Edits at a helical binder interface on a DUF5667 domain-containing protein

The target is a DUF5667 domain-containing protein from the Microgenomates group of bacteria, and the sequence used here may be only one domain of it. The binder is a minibinder of 91 residues. No binding was tested in the laboratory: the structures and the effects described here all come from computation.

Target sequence: MKKSFLLFFPFFFPLFIFTPYAYAMDRIYPDSVFKYNLKRLEEKVVLFINFSPSSKAKYMQNLLEEREFELEYITETKNIAHIEKTSQRYESSAGQLAEYIKINRLKSLVGSTNDKFEKHAERLKFFRDQFDYRTAEWRFVQNDINSLNIYSKALSSF

Starting binder sequence: MSKSREERLSEILSRLNPEQRKRVLSFFLFLMDDDDDDDGAKAFLERTSSKFENPSPEELLELFKEFIKLKYGENFDDEEAEKIFERIVKR

Co-folded model of the target and the binder:
């Protein structure tokens, strides 16, 4: 089996993001505006040309994971200027995924999508708790958690 | 010797059919529907809407490049925009 360790090799690189050298490697975040626009455009092109409903939905699962990594970075670095927009992109990605599964009746993907929503909701609690509960930043992330619950219930009942 | 980018693009434009032209417009609408902040892109589509009714293939490519630069940056590379155009019309 090409092992889960090979699939996790990109995740091993996050250990290097805590050094200045590691930040120059691979992942592009919203605070690098020019490169981030290119990343987003490429994602949209790939999404647009993918005509298989099941394949498109699986790609949308990957896009949601990418949005979660972006939100993690922005919250951990306390990049206040980018938190609202990054949170909005996360919520939109989750909503688009749930809607796409419902409209195309992709019931075989409900389980894996709800598993992802559940895992993300737990991670988002850590992101949220880096801010005082009275702040706008806390509320942005809490709204994402609430949205995941709504989307998960919608996916479980169609 | 492999075909140059210009030769490939010329072949695509010469064979562009109505369905491929509709795909480009659909892509523009898709980008508008998915976006964070589109005031400039919306104004562009309103300003150029008459050109989308029956564009020549070359006119459509130039509209595509202009739209991409408006939405993603005036310094966006023409060659990269042309590569995206090829991918959109090919499938």
């Amino acid at each position: 089996m090409k092992k889960s360790f090979l699939l996790f090799f990109p995740f091993f690189f996050p250990l290097f993001i805590f050094t200045p050298y590691a930040y120059a490697m691979d992942r592009i975040y919203p605070d690098s505006v020019f490169k981030y626009n290119l990343k987003r455009l490429e994602e949209k092109v790939v999404l647009f040309i993918n005509f298989s409903p099941s394949s498109k939905a699986k790609y949308m699962q990957n896009l949601l994971e990418e949005r979660e990594f972006e939100l993690e970075y922005i919250t951990e670095t306390k990049n206040i200027a980018h938190i609202e927009k990054t949170s909005q992109r996360y919520e939109s990605s989750a909503g688009q995924l749930a809607e796409y599964i419902k409209i195309n009746r992709l019931k075989s993907l409900v389980g894996s999508t709800n598993d992802k929503f559940e895992k993300h909701a737990e991670r988002l609690k850590f992101f949220r708790d880096q801010f005082d509960y009275r702040t706008a930043e806390w509320r942005f992330v809490q709204n994402d958690i609430n949205s995941l619950n709504i989307y998960s219930k919608a996916l479980s009942s169609f | 010797m492999s075909k140059s980018r210009e030769e490939r693009l010329s072949e695509i434009l010469s064979r562009l059919n109505p369905e491929q032209r509709k795909r480009v417009l659909s892509f523009f609408l898709f980008l508008m529907d998915d976006d964070d902040d589109d005031d400039g892109a919306k104004a562009f589509l309103e300003r150029t809407s008459s050109k989308f009714e029956n564009p020549s293939p070359e006119e459509l490519l130039e509209l595509f490049k202009e739209f991409i630069k408006l939405k993603y940056g005036e310094n966006f590379d023409d060659e990269e925009a042309e590569k995206i155009f090829e991918r959109i019309v090919k499938r």

The site lies mostly on target helices. One stretch, from F34 to I49, offers a greasy face that includes L38, L41, V45 and F48, with N37 near one end and the charged residues R40, E42 and K44 among them. A second stretch adds K85, R89, S92, S93 and Q96, and F51 sits in a loop. The binder meets this surface with helices 2, 4 and 5 and with the loops after helices 2 and 4. In each step below, edits were made to the parent sequence, meaning the best-ranked design up to that point.

The first step joined S26R/I88Y. Binder S26, on helix 2, and binder I88, on helix 5, both packed against target F48. Computed binding went down by a large margin, and the parent sequence was kept. The model could not place the edited binder with confidence, so there were no new contacts to read. Both new side chains are bulkier than the old ones, and crowding near F48 is a possible reason, but the two edits were not separated.

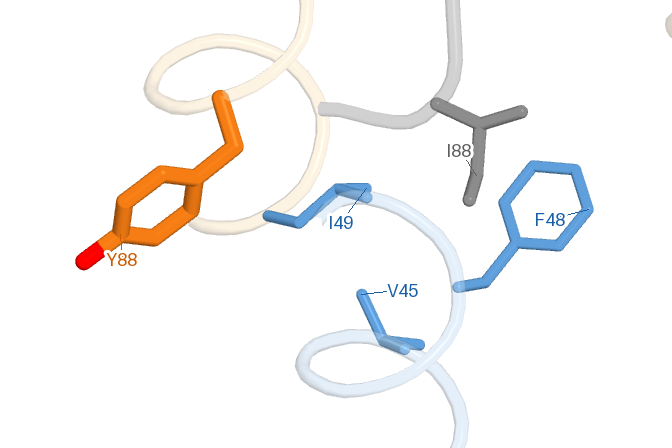
Close-up of I88Y, laid onto the earlier design's pose, with the old side chain gray, the new one orange and target residues V45, F48 and I49 blue. These views use one predicted model apiece and draw its polar contacts as dashes; the text counts only contacts that most of the models share.

The second step was E19S/L60A, on helices 2 and 4 of the binder. Neither E19 nor L60 had a steady contact with the target. Computed binding was essentially unchanged, and the edits were not carried forward. S19 and A60 were also free of the target, which fits the flat result. Elsewhere, binder R87 gained packing against target V45, with no visible benefit to the ranking.

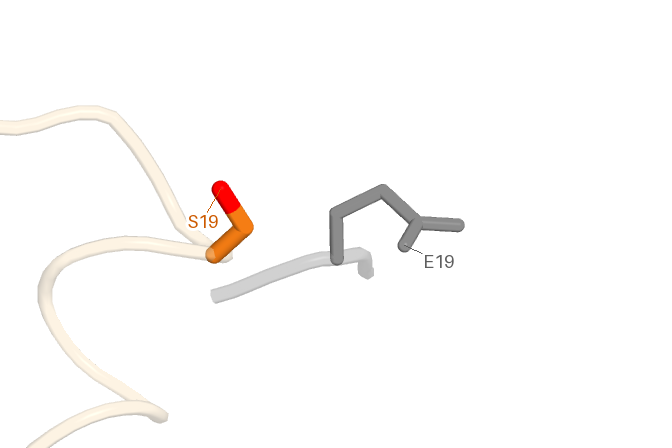
Close-up of E19S, where no target residue is close enough to be drawn.

The third step was S26Q/R91A. Binder S26 packed on target F48, and binder R91, in the loop at the end of the chain, packed on target F51. This version ranked better, so Q26 and A91 entered the parent sequence. Q26 still lay against F48, while A91 touched both I49 and F51. A small, uncharged side chain probably suits that greasy pair, although the share owed to each edit is unknown.

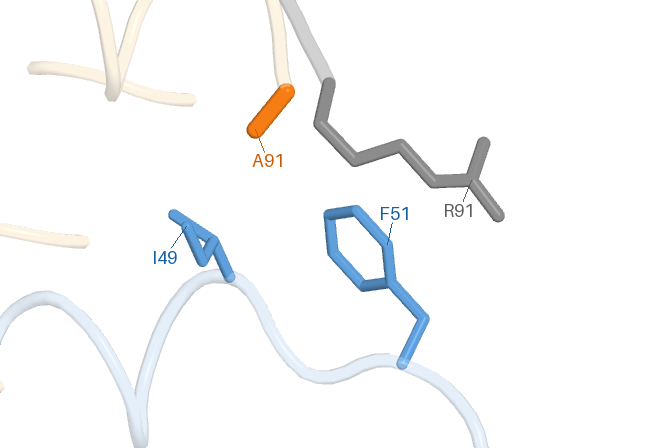
Close-up of R91A, with target residues I49 and F51.

The fourth step combined E79D/K83E/R87K, all on helix 5. Binder E79 and K83 had no steady target contact, whereas binder R87 formed a salt bridge with target E42. The triple edit ranked worse, and the parent sequence stood. K87 came only loosely near V45 and I49, and the salt bridge was gone; D79 and E83 remained without contacts. Loss of the charge pairing is the likeliest cause, even though lysine is also positive.

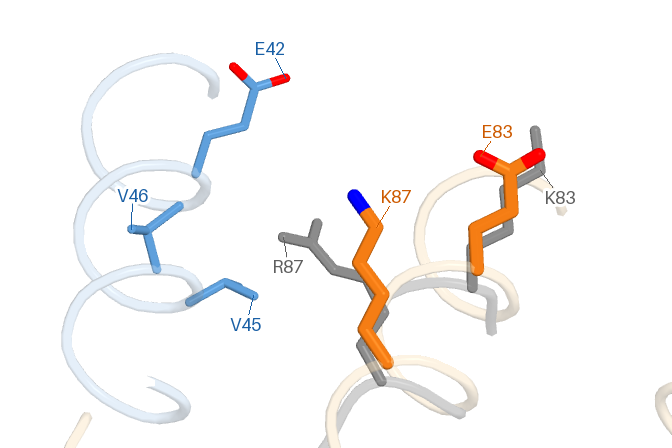
Close-up of R87K and K83E, with target residues E42, V45 and V46.

The fifth step was F76M/K83E. Binder F76, in the loop before helix 5, packed on target L38 and L41; K83 again touched nothing steadily. Computed binding fell far, and neither edit was kept. No trustworthy placement emerged for the new binder. Methionine is greasy but not aromatic, so the loss of the ring may matter here, though K83E came along with it.

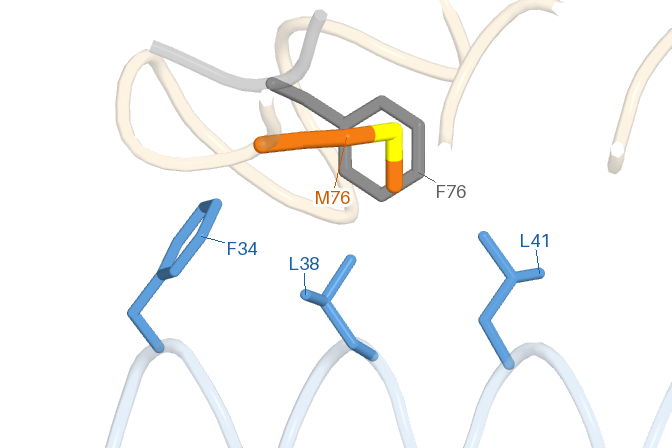
Close-up of F76M, laid onto the earlier design's pose, with target residues F34, L38 and L41.

The sixth step was F30L/D34H. Binder F30, on helix 2, packed on target K44, L47 and F48. Binder D34, in the loop that follows, packed on K44 and made salt bridges with R40 and K44. The pair ranked far worse and was dropped. L30 kept K44 and F48 but lost L47, and H34 had no steady contact. Binder F27 gained K44, while binder D35 lost S92. Histidine lacks aspartate's negative charge, which probably explains the missing salt bridges; how much F30L added cannot be told.

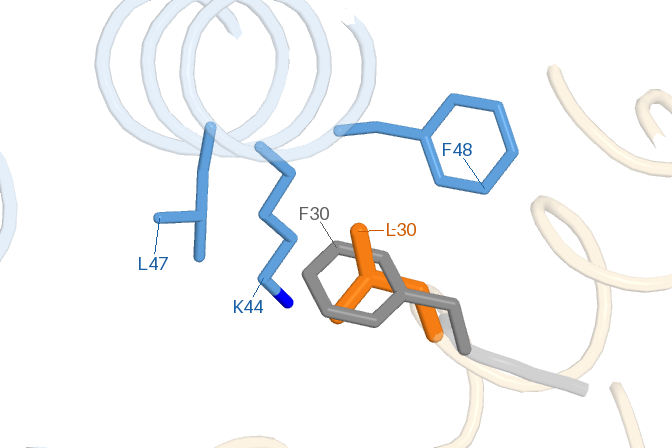
Close-up of F30L, with target residues K44, L47 and F48.

The seventh step was L31Y/Y72H. Binder L31, on helix 2, packed on target K44. Binder Y72, on helix 4, packed on N37 and L41, and its backbone hydrogen-bonded to N37. Computed binding went down steeply, leaving the parent sequence as it was. Again the model gave no reliable placement. Histidine is more polar than tyrosine and may suit L41 less well, but the larger residue at 31 could equally be to blame.

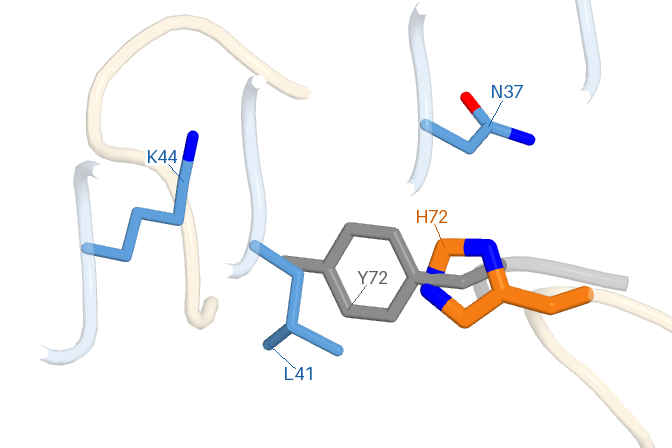
Close-up of Y72H, laid onto the earlier design's pose, with target residues N37, L41 and K44.

The eighth step was F27Y/F30I, both on helix 2. Binder F27 packed on target V45 and F48, and binder F30 on K44, L47 and F48. This version ranked far worse and was set aside. No confident arrangement came out of the prediction, so the contacts cannot say which edit did the harm. One possible reason is that tyrosine brings a polar group to a greasy patch, while isoleucine gives up an aromatic ring.

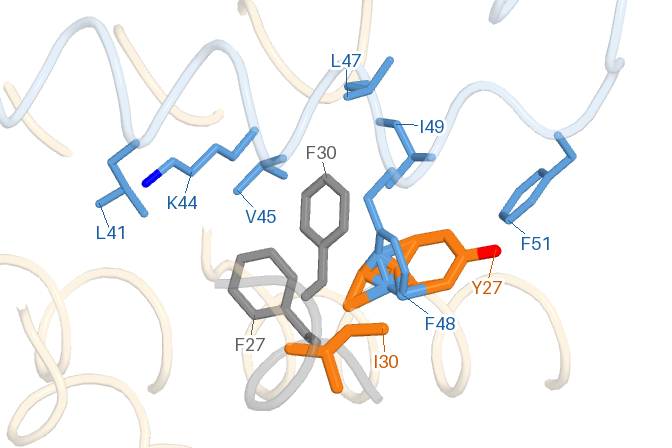
Close-up of F27Y and F30I, with target residues L41, K44, V45, L47, F48, I49 and F51.

The ninth step was I68F/R87E. Binder I68, on helix 4, packed on target L41, and binder R87 was paired with target E42. The double edit ranked worse, so the parent sequence continued unchanged. F68 still packed on L41. E87 had only a loose contact with I49, and the salt bridge to E42 was lost, as expected when a negative residue replaces a positive one beside a negative partner. Binder D36 gained salt bridges with R40 and K44, but the backbone hydrogen bond from Y72 to N37 disappeared, and binder K71 came close to the like-charged K44.

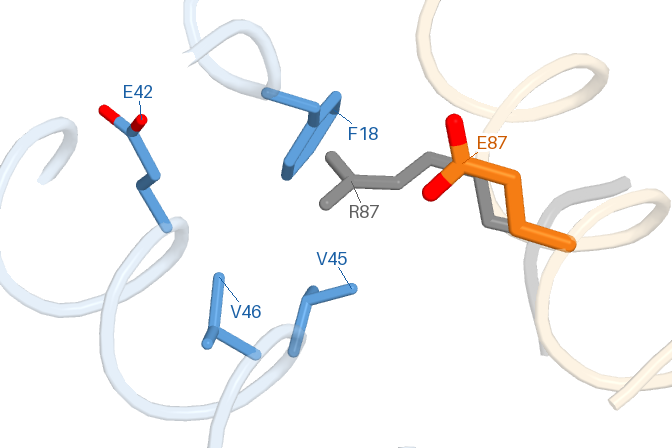
Close-up of R87E, with target residues F18, E42, V45 and V46.

The tenth step was M32V/E80V/K83E. Binder M32 is on helix 2, and E80 and K83 are on helix 5; none of them had a steady target contact. Computed binding went up, and all three edits joined the parent sequence. V80 now lay loosely near target L38, while V32 and E83 stayed clear of the target. Binder F76 gained F34 and N37, and D36 gained a salt bridge with R40, though D34 lost its own with R40 and D35 lost R89. An uncharged residue near L38 is a plausible help, but the three edits were not tested apart.

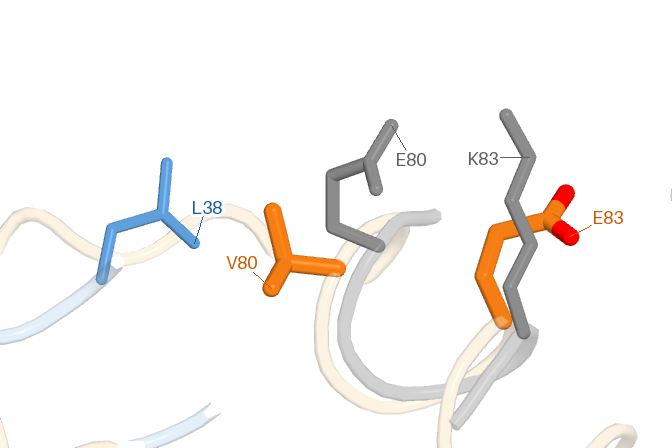
Close-up of E80V and K83E, with target residue L38.

The eleventh step was Q26I/L31W. Binder Q26 packed on target F48, and binder L31 on L41 and K44. The edited design ranked far worse, and the parent sequence was retained. I26 held F48, but W31 kept only K44. Further off, D35 lost its salt bridge with K44, Y72 its backbone hydrogen bond to N37, and F76 its packing on N37. Tryptophan is much larger than leucine and may have disturbed the fit, though Q26I is not cleared.

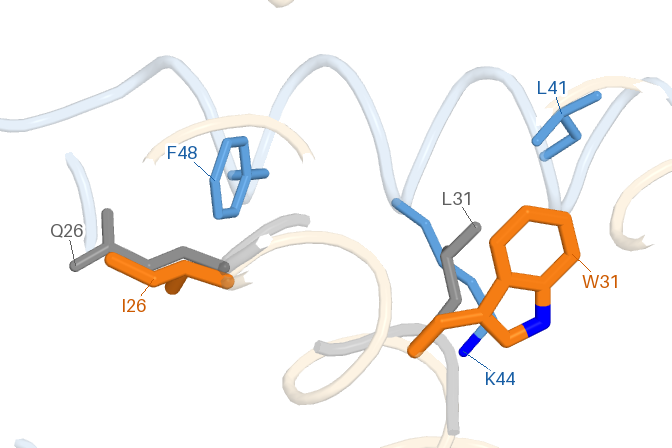
Close-up of L31W and Q26I, with the old binder laid onto the new pose and target residues L41, K44 and F48.

The twelfth step was Y72F/V80A. Binder Y72 packed on target N37 and L41, with its backbone hydrogen-bonded to N37, and binder V80 was loosely near L38. Computed binding dropped sharply, and neither edit was adopted. F72 kept the backbone hydrogen bond and L41, and picked up K44, but no longer packed on N37. A80 had no steady contact, and F76 lost F34. Phenylalanine lacks tyrosine's polar hydroxyl, which may be why it suits the N37 side less well; the smaller residue at 80 may also have contributed.

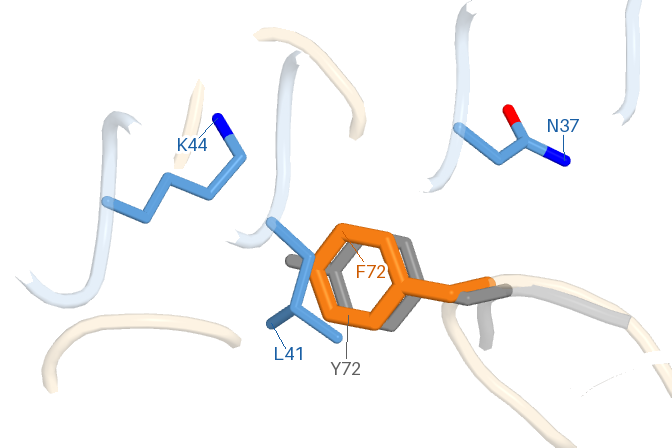
Close-up of Y72F, with the old binder laid onto the new pose and target residues N37, L41 and K44.

The thirteenth step was F30N/D34E/D37N. Binder F30 packed on target K44, L47 and F48; D34 packed on K44 and formed a salt bridge with it; D37, in the same loop, was loosely near K85. The result ranked worse, and the parent sequence stayed in place. N30 touched only F48, E34 was merely near K44 without a salt bridge, and N37 of the binder had no steady contact. Asparagine is smaller and more polar than phenylalanine, a likely reason for the thinner packing at 30, but all three sites weakened together.

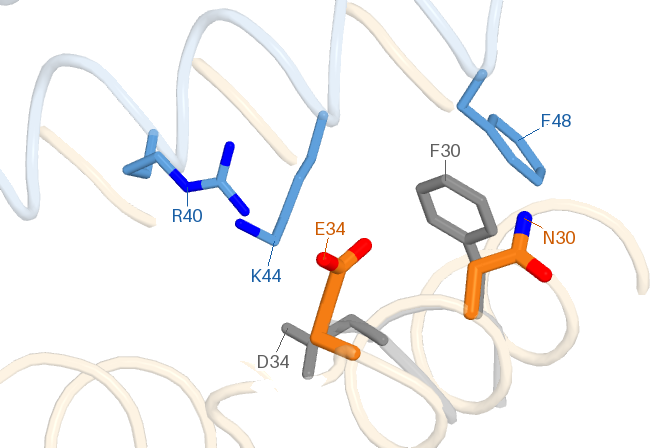
Close-up of F30N and D34E, with the old binder laid onto the new pose and target residues R40, K44 and F48.

The fourteenth step was F30L/A91S. Binder F30 had its usual packing on target K44, L47 and F48, and binder A91 packed on I49 and F51. This design ranked far worse and was not carried forward. S91 kept both of its contacts, while L30 kept only F48. The whole pose shifted: F27 gained K44, D35 lost its salt bridge with K44, Y72 lost its backbone hydrogen bond to N37, and F76 lost F34. The smaller, non-aromatic leucine is the likelier source of trouble, since the contacts at 91 held, but that is not proof.

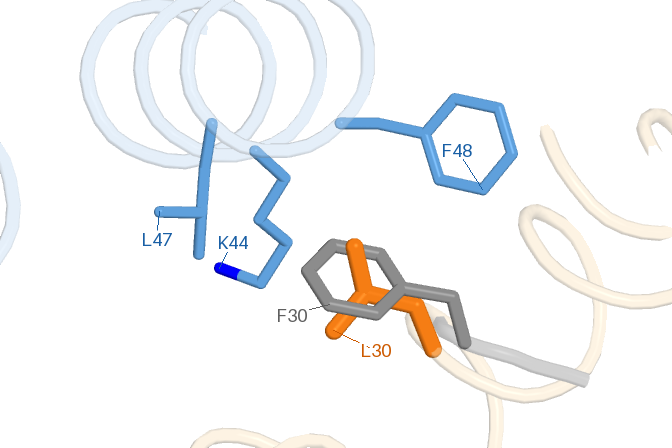
Close-up of F30L, with target residues K44, L47 and F48.

The fifteenth step was F30W/F76L. Binder F30 packed on target K44, L47 and F48, and binder F76 on F34, N37 and L38. Computed binding went down by a wide margin, so the parent sequence remained. W30 kept all three of its contacts, but L76 had none that were steady, and D35 lost its salt bridge with K44. The smaller, non-aromatic residue at 76 probably cost the most, though the larger ring at 30 was not tested alone.

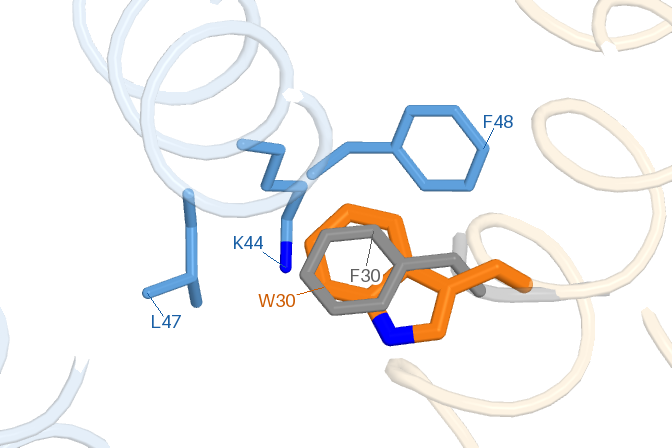
Close-up of F30W, with the old binder laid onto the new pose and target residues K44, L47 and F48.

The sixteenth step was D77P/I84A. Binder D77, in the loop before helix 5, had no steady contact, while binder I84, on helix 5, packed on target L41 and V45. The pair ranked better, and both edits were taken into the parent sequence. P77 packed on F34, V80 firmed up its contact with L38, and A84 was only loosely near L41 and V45. F76 lost F34. A nonpolar proline in place of a charged aspartate plausibly suits F34; the contacts do not explain why the weaker packing at 84 was tolerated.

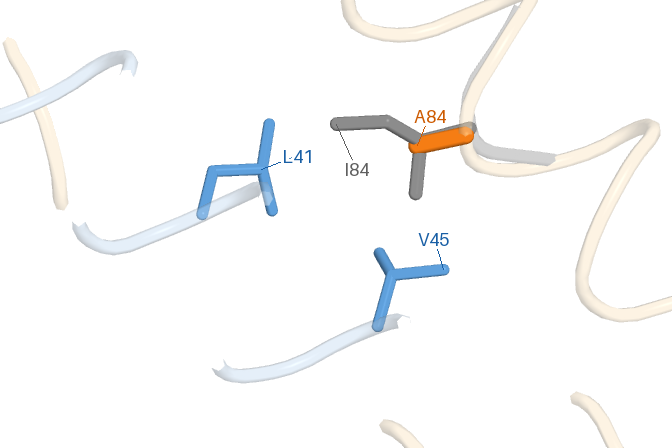
Close-up of I84A, with the old binder laid onto the new pose and target residues L41 and V45.

That version was the best overall. It carries S26Q, M32V, D77P, E80V, K83E, I84A and R91A, and its computed binding ranked far better than that of the starting design.

Final binder sequence: MSKSREERLSEILSRLNPEQRKRVLQFFLFLVDDDDDDDGAKAFLERTSSKFENPSPEELLELFKEFIKLKYGENFPDEVAEEAFERIVKA

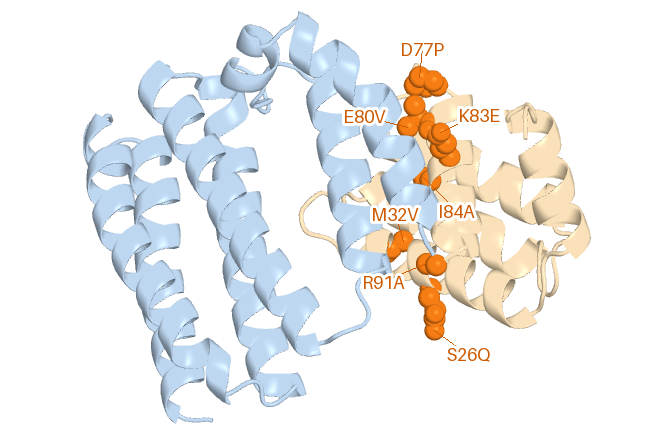
The whole final complex, with the target pale blue, the binder pale orange and the side chains that differ from the start shown as orange spheres.

Taken together, the predictions favor a binder that covers the target's greasy helix face with well-fitted nonpolar and aromatic side chains and places charges only where they have partners. On helix 2, F27 and F30 meet K44, V45, L47 and F48. Every replacement tried at 30 ranked lower, always alongside another edit, so phenylalanine is the safest choice there. L31 is best left as leucine, since tyrosine and tryptophan both came with large losses. Q26 is accepted beside F48.

On helix 4, tyrosine at 72 is favored next to N37 and L41 over histidine or phenylalanine, again with the caution that each came with a partner edit. In the next loop, F76 should stay aromatic: methionine and leucine both accompanied steep drops. P77 against F34 and V80 against L38 belong to edit sets that ranked better.

Charge matters at the edges. Acidic residues at 34, 35 and 36 face the target's basic R40, K44 and R89, and aspartate at 34 looks preferable to histidine or glutamate. R87 should be kept to pair with E42, since lysine and glutamate both lost that salt bridge. Near I49 and F51, a small alanine at 91 is favored. The things to avoid are oversized residues at tight positions such as 31, loss of the ring at 76, and loss of the charge pairs around K44 and E42.